User: The target is a GTPase from Rhizobiaceae.

Target sequence: MSASLSRYLKDFSAPKIELTRMPPKYFADLDGGFPDGETAARPAMPEIDIDAERRAAFEEGRAEATGELVAEHQREIAELKARHAEEMAALTRRLHEDAARNVAAQFLEMTERLALALGDQTARVLAPVMEDALLSRAIENLADLIRQGTAAGEDLAISVKGPLALFEALKGHLPDDTMVFRHVEAADVDVTVEFGDAILVTRIAAWSDTVRKVLA

Starting minibinder: NSSSGGGGSSLLEMIKLLLMLSEKEIDNFHKKVKKAIKKAGLMSEEELDKIMKEVKKQKRFQDAYFN

A model of the two together, with the target as the first chain:
């Protein structure tokens, strides 16, 4: 049974083990260059200690196997850490989704309690005041969006389509003399604003319809 | 007209619209509706004040979690 022959049996594995030995790692015999016996006339050659060479080969093989095991363990640890991070991220997303659903459910319950406490007859009295407040909110919200959208640009032409009264209200919230307005009267109750590539549309009609259903 | 479900559903949507106002605008709304509610006699001012406090509480909740 020869351990050196088992090193040559690489037929069971395509990737090689190597043979990380020096290229003529094994001379076919040990007197490959020096006749033993009468060496008096020859220059001194380093004596090869077969036992030292075997110990060196054994230690090299052991160090290589240790390095491969360490690399494998490090890879396994990295895979476990990656899997753990992925699982933690997935759990965090699920917790956030669950929290969002719970918050949405609480918001709906609070809204329903407010609707019950307010009652239909009270809501009918509030509806006209609410329509006025929503109209003012829509115009101010539109003005805020215009200010935000024009903050990076300087001299933008602003096209406004809608009722003159709402256009004038919008201009009142935008006292910047550098803004140039073009107004187109329209029968729609909603205001459409175009500047640059942006198009903004109010939802006054939809909000008014919602409020008026309370009055029905 | 309770069969329309309109009282619950329409009113729910109206509360959602009220919550689109800023907190300052909700305060202004409250002041204006106090006059209308007192004139109509439908609810005490204390009841309305409690409702409007809850509206503001819900507005702060909305702003904390949805904005």
């Amino acid at each position: 049974m020869s351990a050196s022959l088992s090193r040559y049996l690489k037929d069971f594995s395509a990737p090689k083990i190597e043979l990380t030995r020096m290229p003529p790692k094994y001379f076919a015999d040990l007197d490959g260059g020096f006749p033993d016996g009468e060496t008096a006339a020859r220059p001194a050659m380093p004596e090869i200690d077969i036992d030292a060479e075997r110990r060196a080969a054994f230690e090299e093989g052991r160090a290589e196997a240790t390095g491969e095991l360490v690399a494998e363990h490090q890879r396994e640890i990295a895979e476990l850490k990656a899997r753990h991070a992925e699982e933690m991220a997935a759990l965090t997303r699920r917790l956030h989704e669950d929290a969002a659903r719970n918050v949405a459910a609480q918001f709906l319950e609070m809204t329903e309690r407010l609707a019950l406490a307010l009652g239909d007859q009270t809501a009918r009295v509030l509806a006209p005041v609410m329509e006025d407040a929503l109209l003012s909110r829509a115009i101010e919200n539109l003005a805020d969006l215009i200010r935000q959208g024009t903050a990076a640009g300087e001299d933008l032409a602003i096209s406004v389509k809608g009722p003159l009264a709402l256009f004038e209200a919008l201009k009142g919230h935008l006292p910047d003399d550098t803004m140039v307005f073009r107004h187109v009267e329209a029968a729609d109750v909603d205001v459409t604003v175009e500047f640059g590539d942006a198009i903004l549309v109010t939802r006054i009609a939809a909000w008014s319809d919602t409020v008026r259903k309370v009055l029905a | 007209n309770s069969s329309s479900g309109g009282g619950g559903s329409s009113l729910l949507e109206m509360i959602k619209l009220l919550l689109m106002l800023s907190e300052k605008e909700i305060d202004n709304f409250h002041k204006k509706v106090k006059k209308a509610i007192k004139k109509a006699g439908l609810m005490s001012e204390e009841e309305l004040d409690k409702i409007m406090k809850e509206v503001k509480k819900q507005k702060r909740f909305q702003d904390a979690y949805f904005n």

Reply: All structures and outcomes here are model predictions, and none has been tested experimentally.

User: What does V33F do to the binder?

Reply: Val33, in helix 2, touches the target's Leu126 and Val129. The mutation is predicted to weaken binding greatly. No reliable binding arrangement emerges, possibly because the ring is too large for the space. The starting design remains the parent.

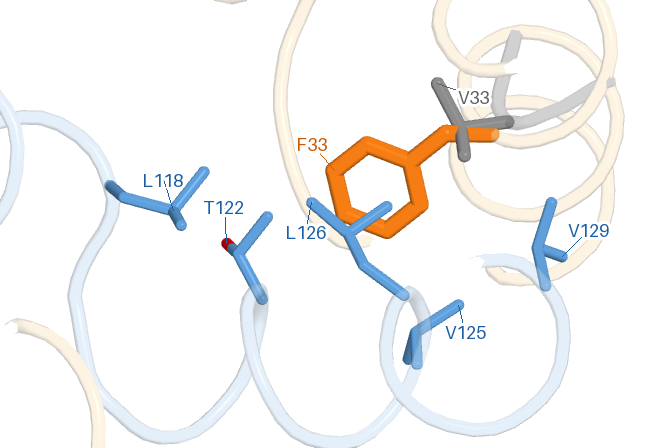
V33F laid onto the parent's pose, with the old side chain gray, the new one orange and target residues, including Leu126 and Val129, blue. These views use one predicted model apiece and draw its polar contacts as dashes; the text follows the consensus of the predictions, so the two can differ.

User: And V33A?

Reply: This trims the same valine beside target Leu126 and Val129. Predicted affinity is much higher, and the variant becomes the parent. Ala33 touches only Leu126, while binder Lys32 gains a salt bridge to target Asp132. A smaller side chain may let helix 2 settle more comfortably.

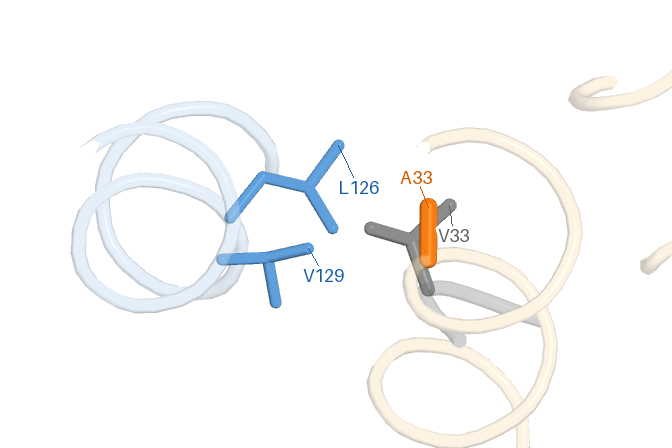
V33A beside target Leu126 and Val129.

User: What about L18F?

Reply: Leu18, in helix 1, rests against target Met130. The variant ranks far lower and is dropped. Phenylalanine still reaches Met130, so that contact alone does not explain the result. The rigid ring may fit less well than leucine.

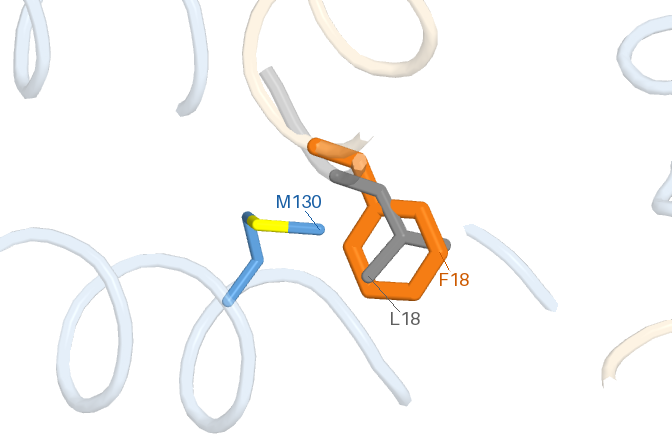
L18F next to target Met130.

User: How does L12F fare?

Reply: In the parent, Leu12 of helix 1 meets target Leu108, Thr111 and Glu112. The mutation is predicted to be harmless but brings no gain, so leucine stays. The ring has the same partners, suggesting that there is room here for extra bulk.

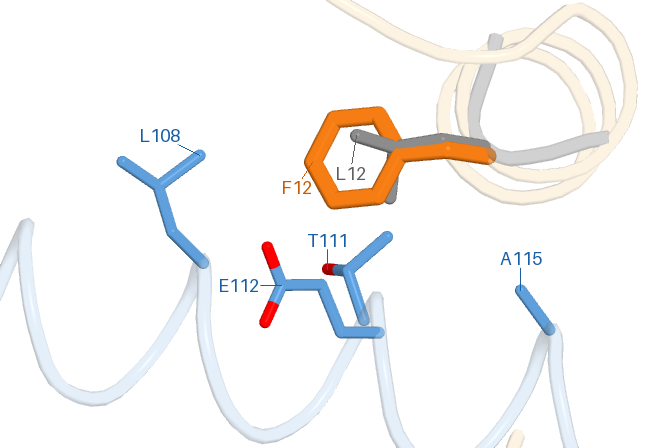
L12F with target Leu108, Thr111, Glu112 and Ala115.

User: What happens with A33T/L42K?

Reply: Ala33 touches target Leu126, and Leu42, in the loop after helix 2, touches target Gln121 and Val125. The pair is far inferior by the score and is discarded. The binder cannot be placed with confidence. Threonine may restore valine-like crowding, or lysine's charge may suit Val125 poorly, but this step cannot separate the two.

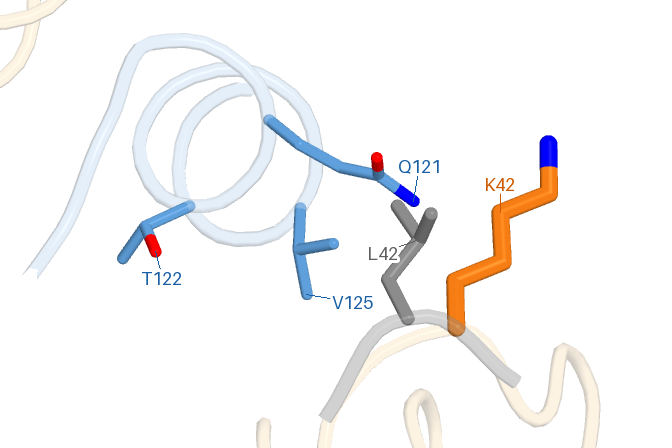
L42K near target Gln121, Thr122 and Val125.

User: And L17Y/E25D?

Reply: Leu17, in helix 1, contacts target Leu134 and Thr210, while Glu25, in helix 2, forms a salt bridge with target Arg137. Predicted affinity is lower, so the parent stands. The binder shifts, with Tyr17 against target Met130, Leu134 and Val211. The shorter Asp25 loses the bridge yet stays near the negative charge of target Glu140. Either mutation could be responsible.

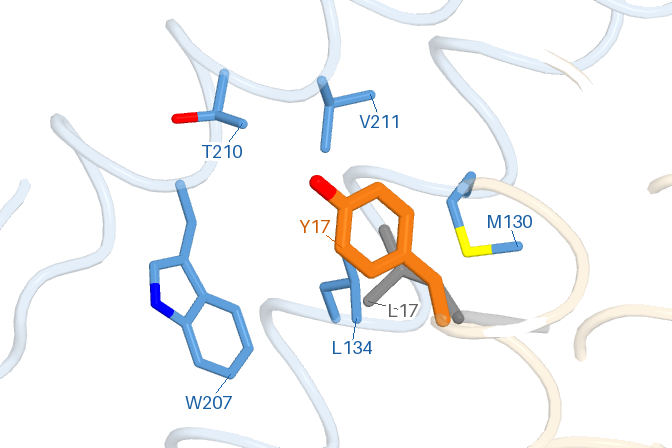
L17Y among target Met130, Leu134, Trp207, Thr210 and Val211.

User: What does F29H do?

Reply: Phe29, in helix 2, lies against target Leu126, Val129 and Met130. The mutation is predicted to be very harmful and is not kept. Histidine retains those neighbors and adds hydrogen bonds to the backbone of Leu126 and Val129. These probably fail to repay the cost of burying a polar ring in a hydrophobic patch.

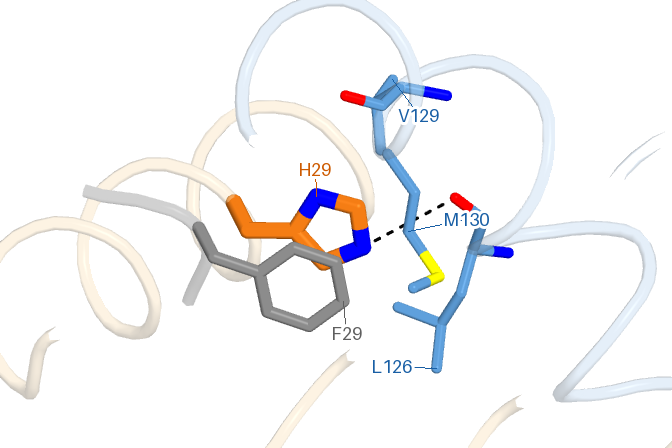
F29H against target Leu126, Val129 and Met130.

User: How about E25W/I51A?

Reply: Glu25 pairs with target Arg137, and Ile51, in helix 3, touches target Ala117. The variant ranks far lower, leaving the parent in place. Its modelled position is uncertain, so no new contacts can be trusted. Losing the charge pair, adding a large ring or shrinking a hydrophobic side chain could each contribute.

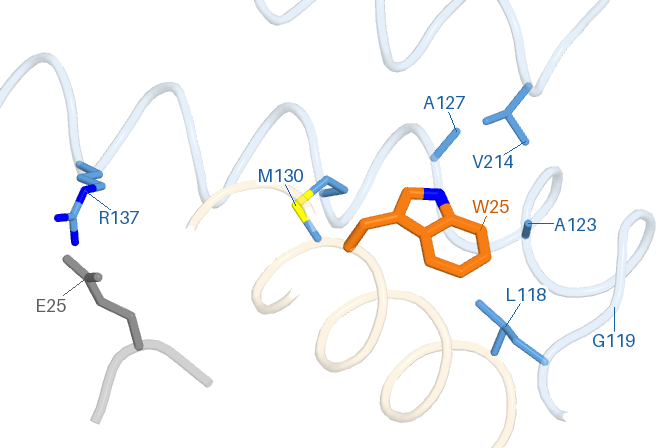
E25W laid onto the parent's pose, with target residues including Met130 and Arg137.

User: What comes of F66M?

Reply: Phe66, near the binder's C-terminus, leans on target Phe107. The change is predicted to weaken binding and is set aside. Methionine finds no lasting contact with the target, which suggests that the meeting of the two aromatic rings is useful.

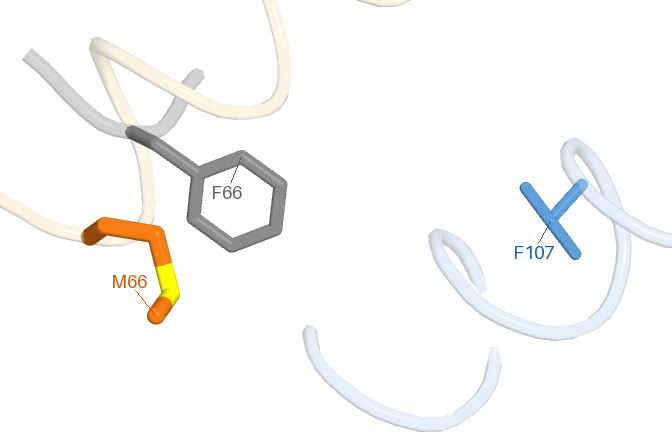
F66M beside target Phe107.

User: And F29L/L42V?

Reply: Phe29 covers target Leu126, Val129 and Met130, while Leu42 touches target Gln121 and Val125. The pair is predicted to strengthen binding, making this variant the parent. Leu29 keeps the ring's partners, and Val42 trades leucine's contacts for a backbone hydrogen bond to Gln121. Leucine may fit the patch better while keeping it nonpolar, though neither mutation can be credited alone.

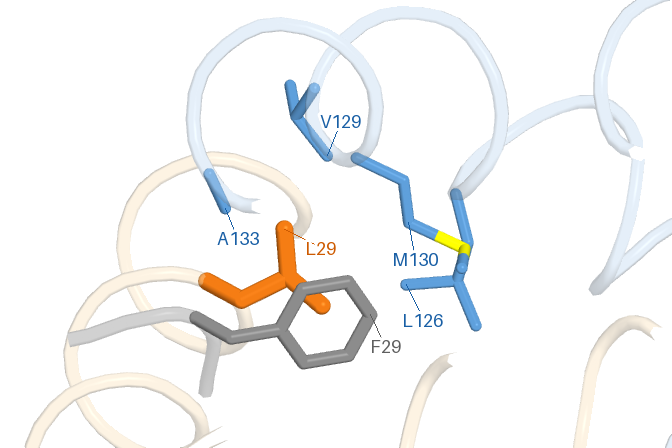
F29L with target Leu126, Val129, Met130 and Ala133.

User: What about M43L?

Reply: Met43, in the loop after helix 2, spans target Gln121, Thr122 and Val125. The variant is inferior by the score, so methionine stays. Leu43 misses Val125, and helix 3 loses some contacts while gaining others. Methionine's longer, flexible chain may follow this surface better.

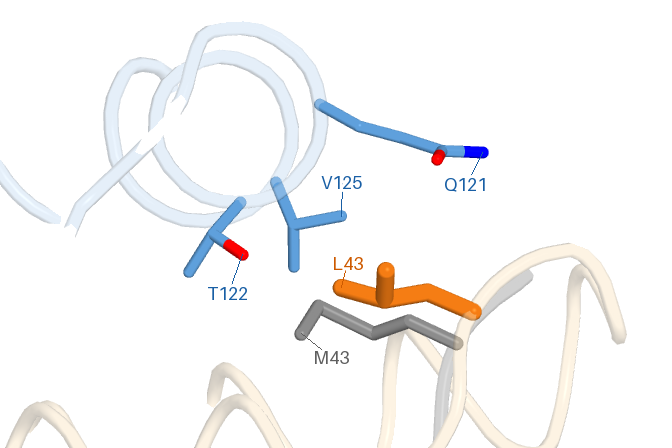
M43L near target Gln121, Thr122 and Val125.

User: How does L17A/E25S compare?

Reply: In this parent, Leu17 touches target Leu134, Trp207 and Thr210, and Glu25 bridges to target Arg137. Predicted affinity is much lower, and the pair is dropped. Ala17 reaches only Leu134, and Ser25 has no stable target partner. The cost probably comes from reduced hydrophobic contact, the missing salt bridge or both.

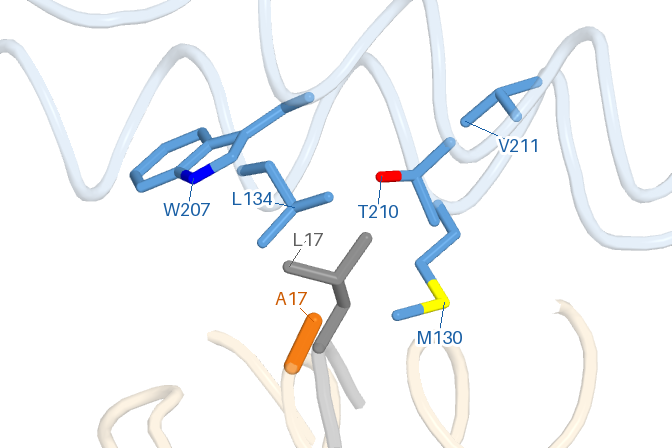
L17A with target residues including Leu134, Trp207 and Thr210.

User: What does L18V do?

Reply: Leu18 still sits against target Met130. The variant ranks lower and is not carried forward. Valine also touches Met130, but binder Met14 loses target Ala123 and Leu126. Since both a larger and a smaller residue fare worse, leucine's particular shape seems to matter.

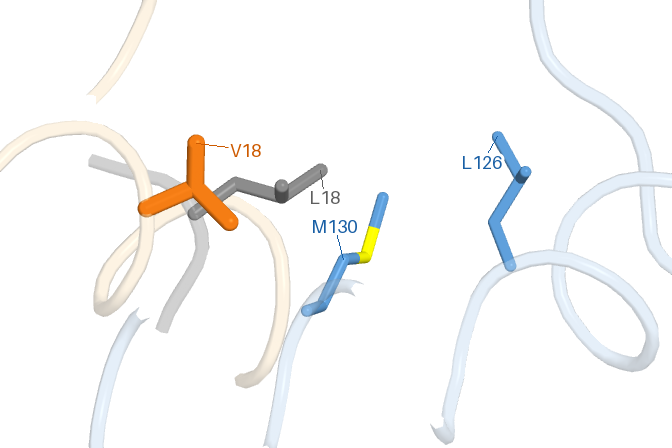
L18V beside target Leu126 and Met130.

User: And I15N/L21W?

Reply: Ile15, in helix 1, nestles among target Thr111, Leu114, Ala115 and Leu118. Leu21, in the following loop, meets target Ala133, Leu134 and Arg137. This step is predicted to be very harmful, so the parent is unchanged. Asn15 keeps only Leu114, while Trp21 exchanges Arg137 for target Met130. A polar amide on a largely hydrophobic surface is a plausible cause, though tryptophan's bulk may also count.

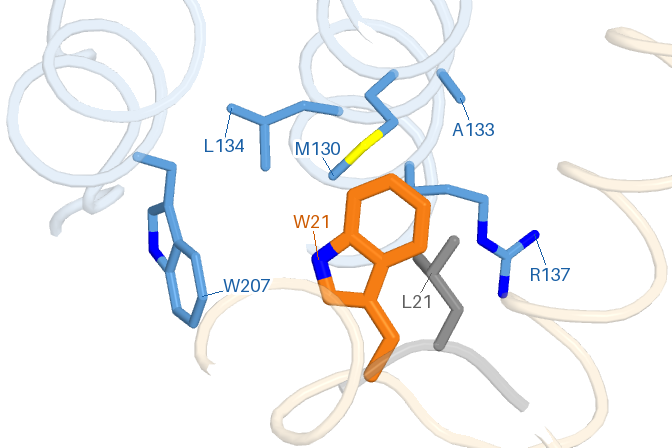
L21W among target Met130, Ala133, Leu134, Arg137 and Trp207.

User: What happens with L11I?

Reply: Leu11, in helix 1, touches target Gly119. Predicted affinity is essentially unchanged, and the parent is retained. Isoleucine also reaches target Ala115, Leu118, Asp120 and Ala123, so broader contact does not by itself make a better design.

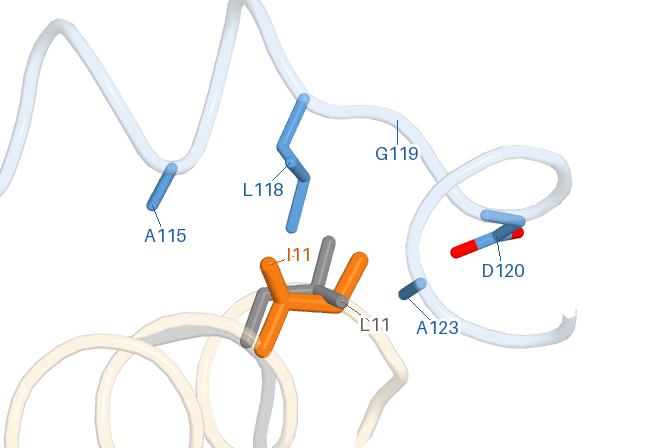
L11I with target Ala115, Leu118, Gly119, Asp120 and Ala123.

User: Which design is best overall?

Reply: The variant carrying F29L/V33A/L42V, which ranks far higher than the start and has a confidently predicted interface.

Its sequence: NSSSGGGGSSLLEMIKLLLMLSEKEIDNLHKKAKKAIKKAGVMSEEELDKIMKEVKKQKRFQDAYFN

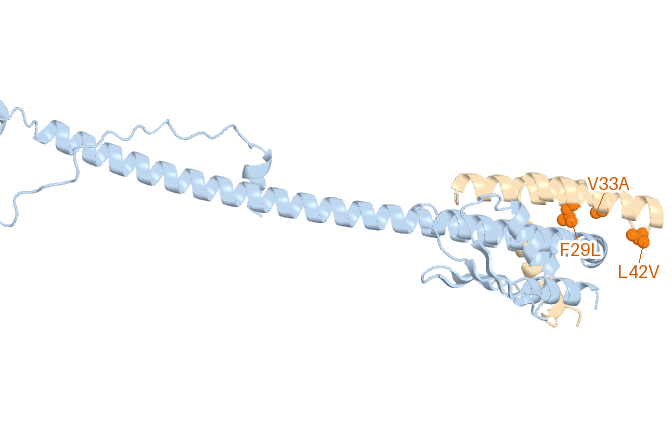
The whole complex, with the target pale blue, the binder pale orange and the side chains changed by F29L/V33A/L42V as orange spheres.

User: What does this target want from a binder?

Reply: The predictions favor well-fitted hydrophobic side chains along the target's largely helical surface from Val103 to Leu134, and around its Trp207. On the binder, Met14, Ile15, Leu17, Leu18, Leu21 and Leu29 carry much of that interface. Flexible Met43 suits target Val125, and aromatic Phe61 and Phe66 meet target Phe107. Polar links come from binder Glu25, paired with target Arg137, and binder Gln58, hydrogen-bonded to target Thr111. Support for positions 14, 58 and 61 comes only from modelled contacts, and positions 15, 17, 21, 25 and 42 change only in paired mutations.

The predictions also favor a small alanine at binder position 33 and leucine at 29 together with valine at 42, while positions 11 and 12 tolerate the hydrophobic swaps tried. They argue against bulk at 33, resizing Leu18, a polar ring at 29 and losing the aromatic ring at 66. More tentatively, they disfavor polarity at 15 and breaking the salt bridge at 25.